Scientist: A phenylalanine on a helix is the only aromatic residue of this site, on a polymerase nucleotidyl transferase domain-containing protein from Bacteroidota.

The target is: MAPKVLNKAELLYCLSQNGKTIRSFGIERMYVFGSFVGDSKIKTNSDVDFVLEFKAGQKSFDNIVDLGDFLEQLLGRKVELLTRESLKSDTGKHILASSEEVSI

The starting nanobody is: QVQLVESGGGSVQAGGSLRLSCVASGDTPRIRVMGWFRQAPGKEREGVAALAILLNTTYYADSVKGRFTVSLDNAKNTVYLQMNSLKPEDTALYYCAAVNFYIDDALDPTWYRYWGQGTQVTVSA

In silico complex, binder last:
Amino acid sequence: MAPKVLNKAELLYCLSQNGKTIRSFGIERMYVFGSFVGDSKIKTNSDVDFVLEFKAGQKSFDNIVDLGDFLEQLLGRKVELLTRESLKSDTGKHILASSEEVSI
Amino acid sequence: QVQLVESGGGSVQAGGSLRLSCVASGDTPRIRVMGWFRQAPGKEREGVAALAILLNTTYYADSVKGRFTVSLDNAKNTVYLQMNSLKPEDTALYYCAAVNFYIDDALDPTWYRYWGQGTQVTVSA
């Protein structure tokens, strides 16, 4: 397991260096929200929160589970995974509006 | 690890009501979607209702809309299925299921990781 990412800059760098692998799980776009995006304090046990957009036909249980395992190993933290399609509620729309797209 | 235990099944006449409960234990803070599924003899397991916990989103099969309601008591780690206006076609073994990520395909059983053992619902004509 790689060392734990400590802040937004380390997170974004780590993700940018692994874009090919992330896309191999069917990802077209990926966003980060929560404590890593804003000026909020990042705690030792803070999760990394992601919104996922899949390429057509590539959203699957195996892809989501395998991506989650990969990201946890890569980042040294637990991850929260949301599919873009699950964000239809008012809460979901707020999450997406406050999220930041990751360069992958 | 998550364990799910269903209760509340039984026999009822058509038009009656039942309320199913599913108590979750173990690593429950990681649960994101909980769903109810059913399987009648000789048929495939099918989604009935589901709830995305922090997104306040519910999902219902067309066959149960307006009759069944899924809800959560977060303090008790318990999801409920209120079943009203029951029909003989609702007779099945009802399962509670859970998964630790958010999905829009919440009525597809292949998206769920944890499963209870089921509780029988029998609706007589």

How does it sit?

Colleague: Its CDR3 covers the target's F61, I64 and V65 and pairs with the strand at L81 and T83. CDR2 meets the target around S86 to S89, and CDR1 reaches K78 and E80. Numbering is sequential along each chain. Structures and binding effects alike are computed, not measured, and may be mistaken. Each round is compared with the parent, the best design so far.

Scientist: The first round is R30N/D105P. The binder's R30 lies against the target's K78, and D105 forms a salt bridge with target K59. What happens?

Colleague: Predicted binding is weaker, and no reliable pose emerges. Proline removes a charge and constrains the backbone, but either replacement could be responsible.

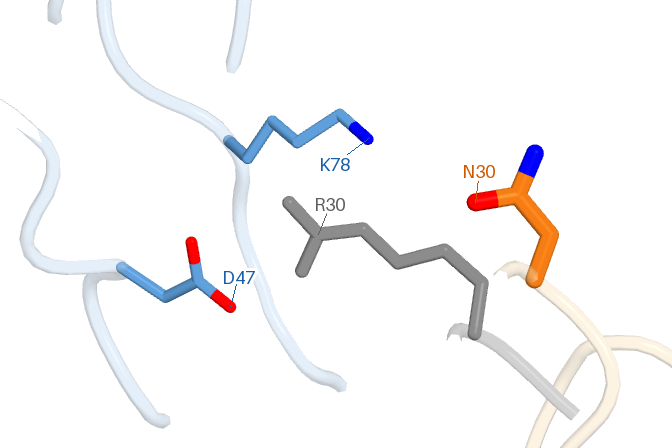
R30N is shown near target D47 and K78, with the old side chain gray, the new one orange and target residues blue. In every panel, a dashed line is a polar contact in that particular model; some don't hold up in repeat predictions, and the text doesn't count them.

Scientist: What about D105E, at that same salt bridge to target K59?

Colleague: It is a better predicted binder and becomes the parent. Glutamate keeps the bridge and also packs against the lysine, probably thanks to its extra methylene. The binder's Y102 gains a backbone hydrogen bond to target T83.

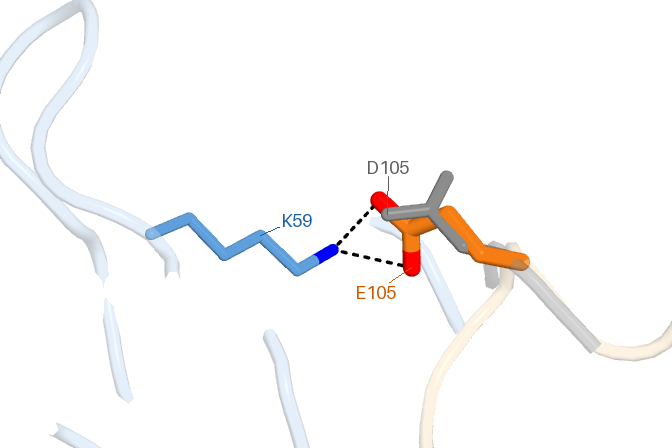
D105E is shown with target K59.

Scientist: In CDR2, T57 only grazes the target's S89. How does T57N fare?

Colleague: It comes out ahead in the prediction and is carried forward. The asparagine hydrogen-bonds to the backbone of target S86 and rests on K88, which the binder's Y59 now also contacts. The amide seems to reach a partner that threonine cannot.

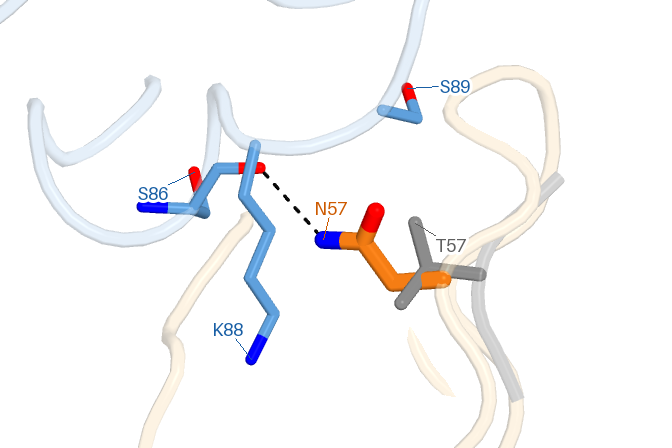
T57N is shown with target S86, K88 and S89.

Scientist: And T110S, where the threonine just brushes target F61?

Colleague: Predicted binding is essentially unchanged, so the parent stays. Serine is just as marginal a contact, suggesting that the lost methyl contributes little.

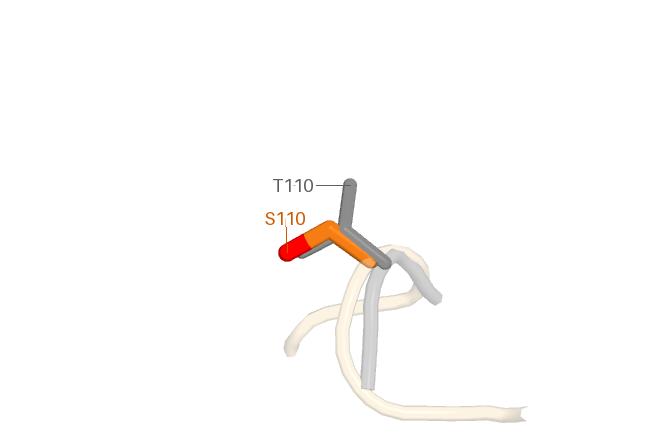
T110S is shown, with no target residue near enough to draw.

Scientist: The binder's Y59 leans on the target's K88. What does Y59R do?

Colleague: It is a much poorer predicted binder, with no dependable pose. Losing the ring probably hurts, and a positive charge beside the lysine may add repulsion.

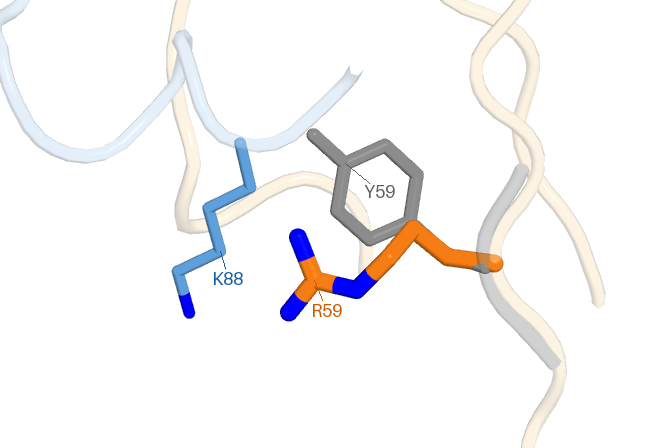
Y59R is shown with target K88.

Scientist: In the current parent, R30 forms a salt bridge with target E72. What about R30K?

Colleague: It comes out about level in the prediction and is not kept. The lysine finds no lasting partner. The binder's Y102 also loses its backbone bond to target L81, and E105 sits near the like-charged target E85. Those changes don't explain the tie, though the E72 bridge appears dispensable.

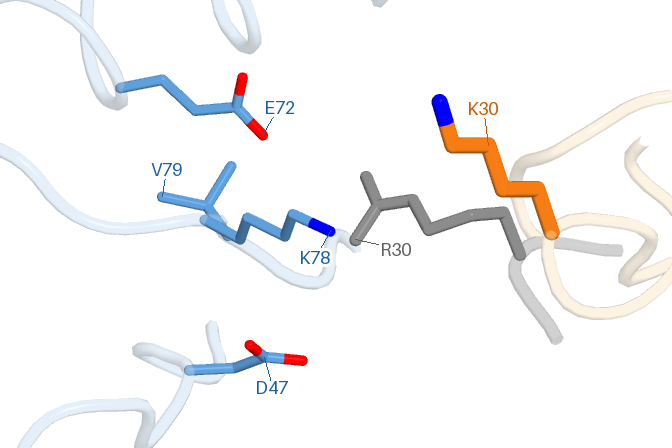
R30K is shown with target D47, E72, K78 and V79.

Scientist: Nearby, R32 packs against target E80 and pairs with its charge. How does R32Y compare?

Colleague: Predicted binding is weaker. Tyrosine still touches E80 and hydrogen-bonds to it, but a neutral hydroxyl is probably a poor substitute for the salt bridge. The binder's F101 and R113 gain contacts with target L81 and V65 respectively, while E105 approaches the acidic target E85.

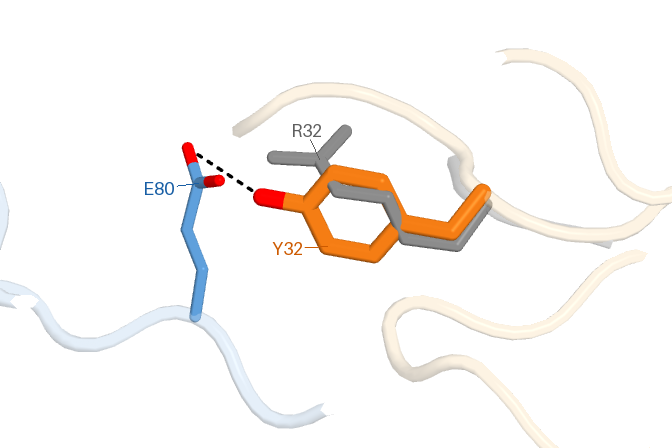
R32Y is shown with target E80.

Scientist: Y59W changes the ring that rests on target K88. What follows?

Colleague: The design comes out behind in the prediction. Tryptophan holds no steady contact, the binder's N57 slips off K88, and D104 leaves target S86. The larger ring may not fit where tyrosine does.

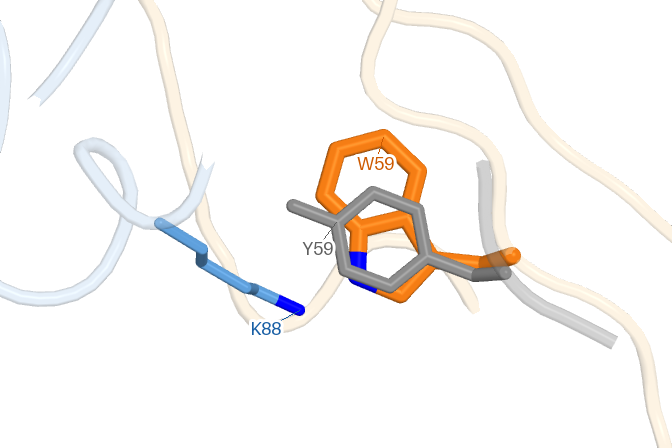
Y59W is shown with target K88.

Scientist: The binder's D104 touches target E85 and S86 and forms a salt bridge with K88. What of D104N?

Colleague: It is a poorer predicted binder. Asparagine retains only the E85 contact, the binder's Y59 loses K88, and E105 moves near E85. With the shape so similar, the missing charge is the likely cause; it may hold the lysine in place for other contacts.

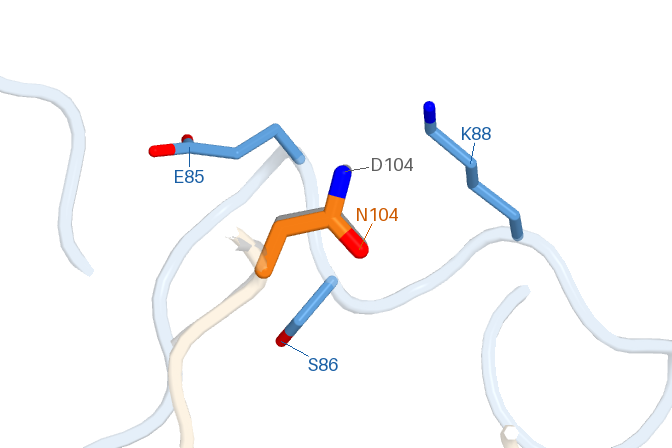
D104N is shown with target E85, S86 and K88.

Scientist: L55 in CDR2 nestles against target S86 and L87, with a backbone hydrogen bond to S89. What happens with L55Q?

Colleague: Predicted binding is far weaker, and the binder has no convincing placement. The target's surface here is largely nonpolar, so it probably accommodates an amide badly.

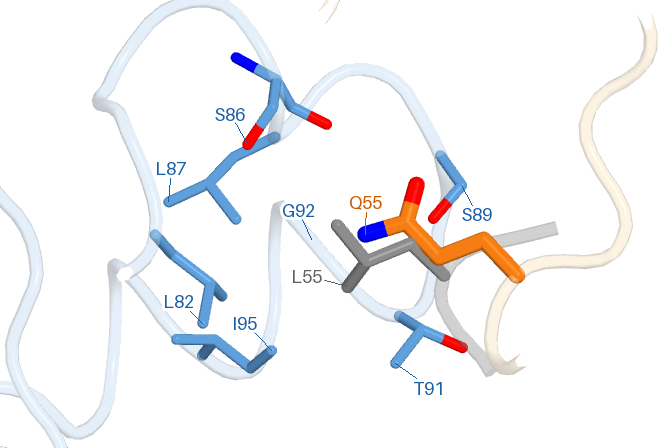
L55Q is shown with target L82, S86, L87, S89, T91, G92 and I95.

Scientist: Next is F101Y/Y102K. F101 covers target F61, I64 and V65, while Y102 lies on E80 and L82 and bonds backbone to backbone with L81. How does the pair do?

Colleague: It comes out far behind in the prediction, without a trustworthy pose. A hydroxyl among nonpolar side chains and a charge in place of a packed ring could both be costly, but their shares can't be separated.

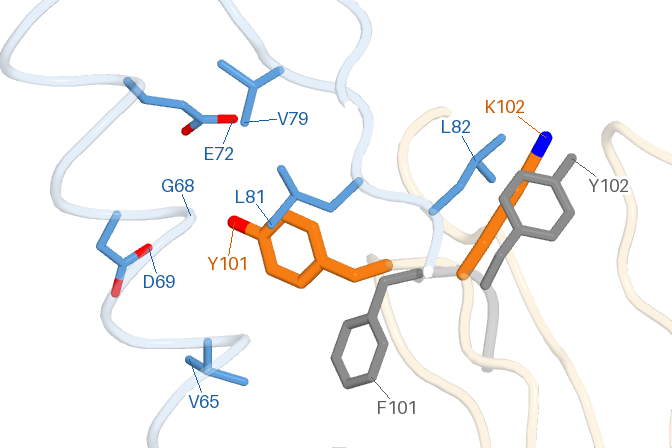
F101Y/Y102K is shown with target V65, G68, D69, E72, V79, L81 and L82.

Scientist: And L55F/F101L, swapping the leucine on target S86 and L87 and the phenylalanine on F61, I64 and V65?

Colleague: This is a much poorer predicted binder. F55 reaches target L82, L87, T91, G92 and I95 but lacks the S89 bond, and L101 misses V65. The binder's N57 and Y59 both lose target K88, and R30 loses E72. Shape seems to matter beyond hydrophobicity, though neither replacement can be singled out.

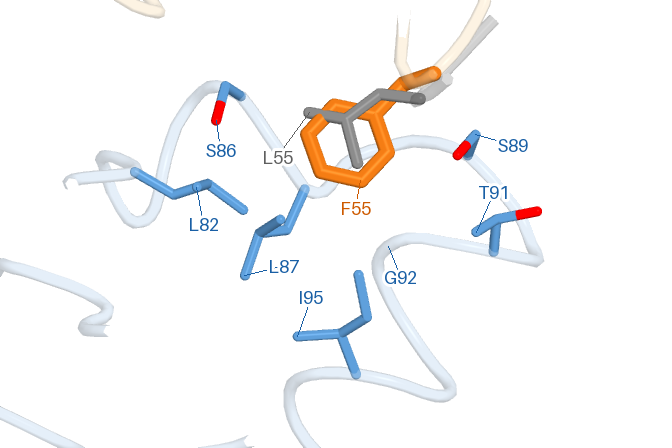
L55F is shown with target L82, S86, L87, S89, T91, G92 and I95.

Scientist: What does Y59Q make of the tyrosine's contact with target K88?

Colleague: Predicted binding is much weaker. Glutamine has no stable partner, the binder's N57 loses both its S86 bond and its K88 contact, and D104 comes off S86. With arginine, tryptophan and glutamine all behind, tyrosine's particular size and flat face may support this whole cluster.

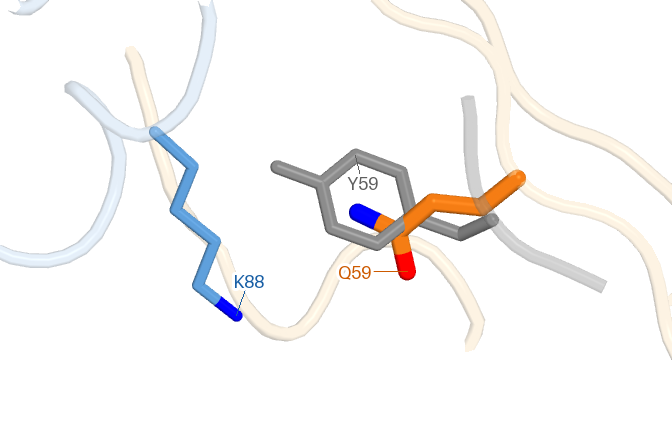
Y59Q is shown with target K88.

Scientist: Y102R alters the residue that lies on target E80 and L82 and pairs with the L81 backbone. What is the result?

Colleague: It falls far behind in the prediction, and no pose is well supported. Arginine could in principle make the same backbone bond, so the ring's packing is probably what steadies the loop against the strand.

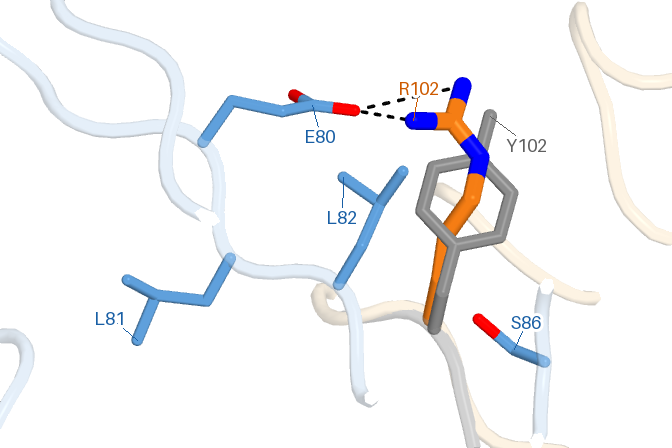
Y102R is shown with target E80, L81, L82 and S86.

Scientist: How about L54M/W111F? L54 hardly meets target T91, while W111 spreads over K59, S60, F61 and I64.

Colleague: Predicted binding is much stronger, making this the parent. M54 still only skims T91, and F111 touches the same residues as the tryptophan. The binder's R30 trades target E72 for a salt bridge with D47 and a hydrogen bond to the V79 backbone. A smaller ring might let the binder settle differently, but the contacts don't show which replacement helps.

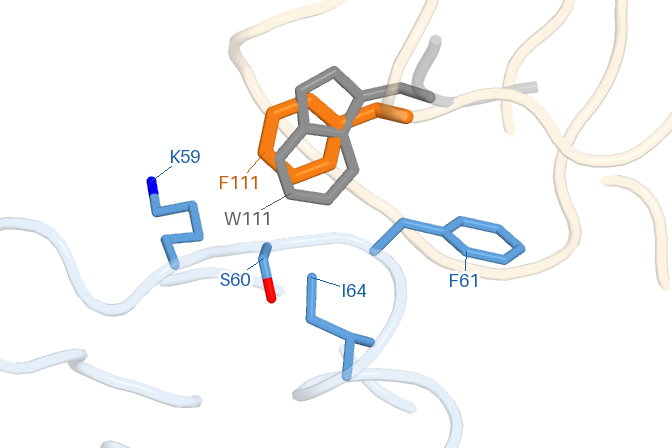
W111F is shown with target K59, S60, F61 and I64.

Scientist: Then N57L/R113L. N57 bonds to the target's S86 backbone and touches K88, and R113 rests on F61. How does that go?

Colleague: It is a poorer predicted binder. L57 packs against target S86, K88 and S89 without the hydrogen bond, and L113 still meets F61. The binder's Y59 loses K88 and D104 loses S86. The missing amide may loosen that cluster, although R113L could also contribute.

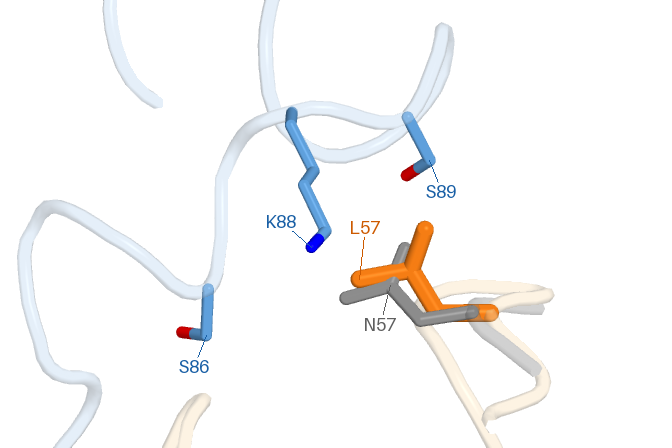
N57L is shown with target S86, K88 and S89.

Scientist: Which design is best overall?

Colleague: The one carrying L54M/T57N/D105E/W111F, a far better predicted binder than the start, with a confidently modelled interface.

Its sequence is: QVQLVESGGGSVQAGGSLRLSCVASGDTPRIRVMGWFRQAPGKEREGVAALAIMLNNTYYADSVKGRFTVSLDNAKNTVYLQMNSLKPEDTALYYCAAVNFYIDEALDPTFYRYWGQGTQVTVSA

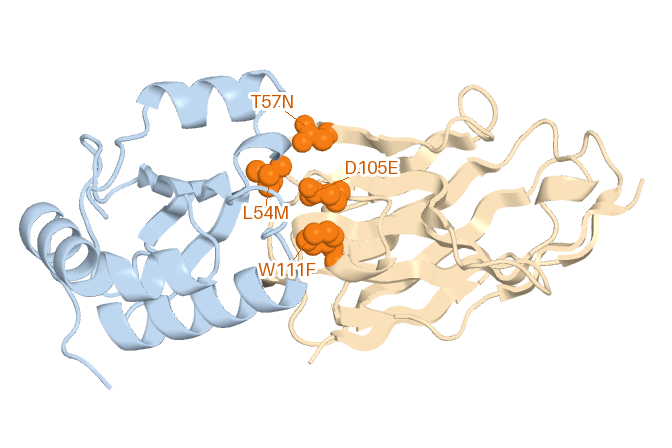
The final complex is shown with the target pale blue, the binder pale orange and side chains that differ from the start as orange spheres.

Scientist: So what does this target want from a binder?

Colleague: The predictions favor close-fitting nonpolar contacts bordered by matched charges. In the best design, phenylalanines at binder positions 101 and 111 cover the target's F61 and I64, though neither is varied alone. Tyrosine at 102 lies along the target strand, and leucine at 55 sits against L87.

Around target S86 and K88, they favor asparagine at binder position 57, tyrosine at 59 and aspartate at 104. Arginine at 32 suits target E80, and glutamate at 105 suits target K59. Binder position 30 tolerates lysine, and 110 tolerates serine.

They disfavor a polar side chain such as glutamine at 55, a positive charge in place of the ring at 102, giving up the tyrosine at 59, and removing the charge at 32 or 104.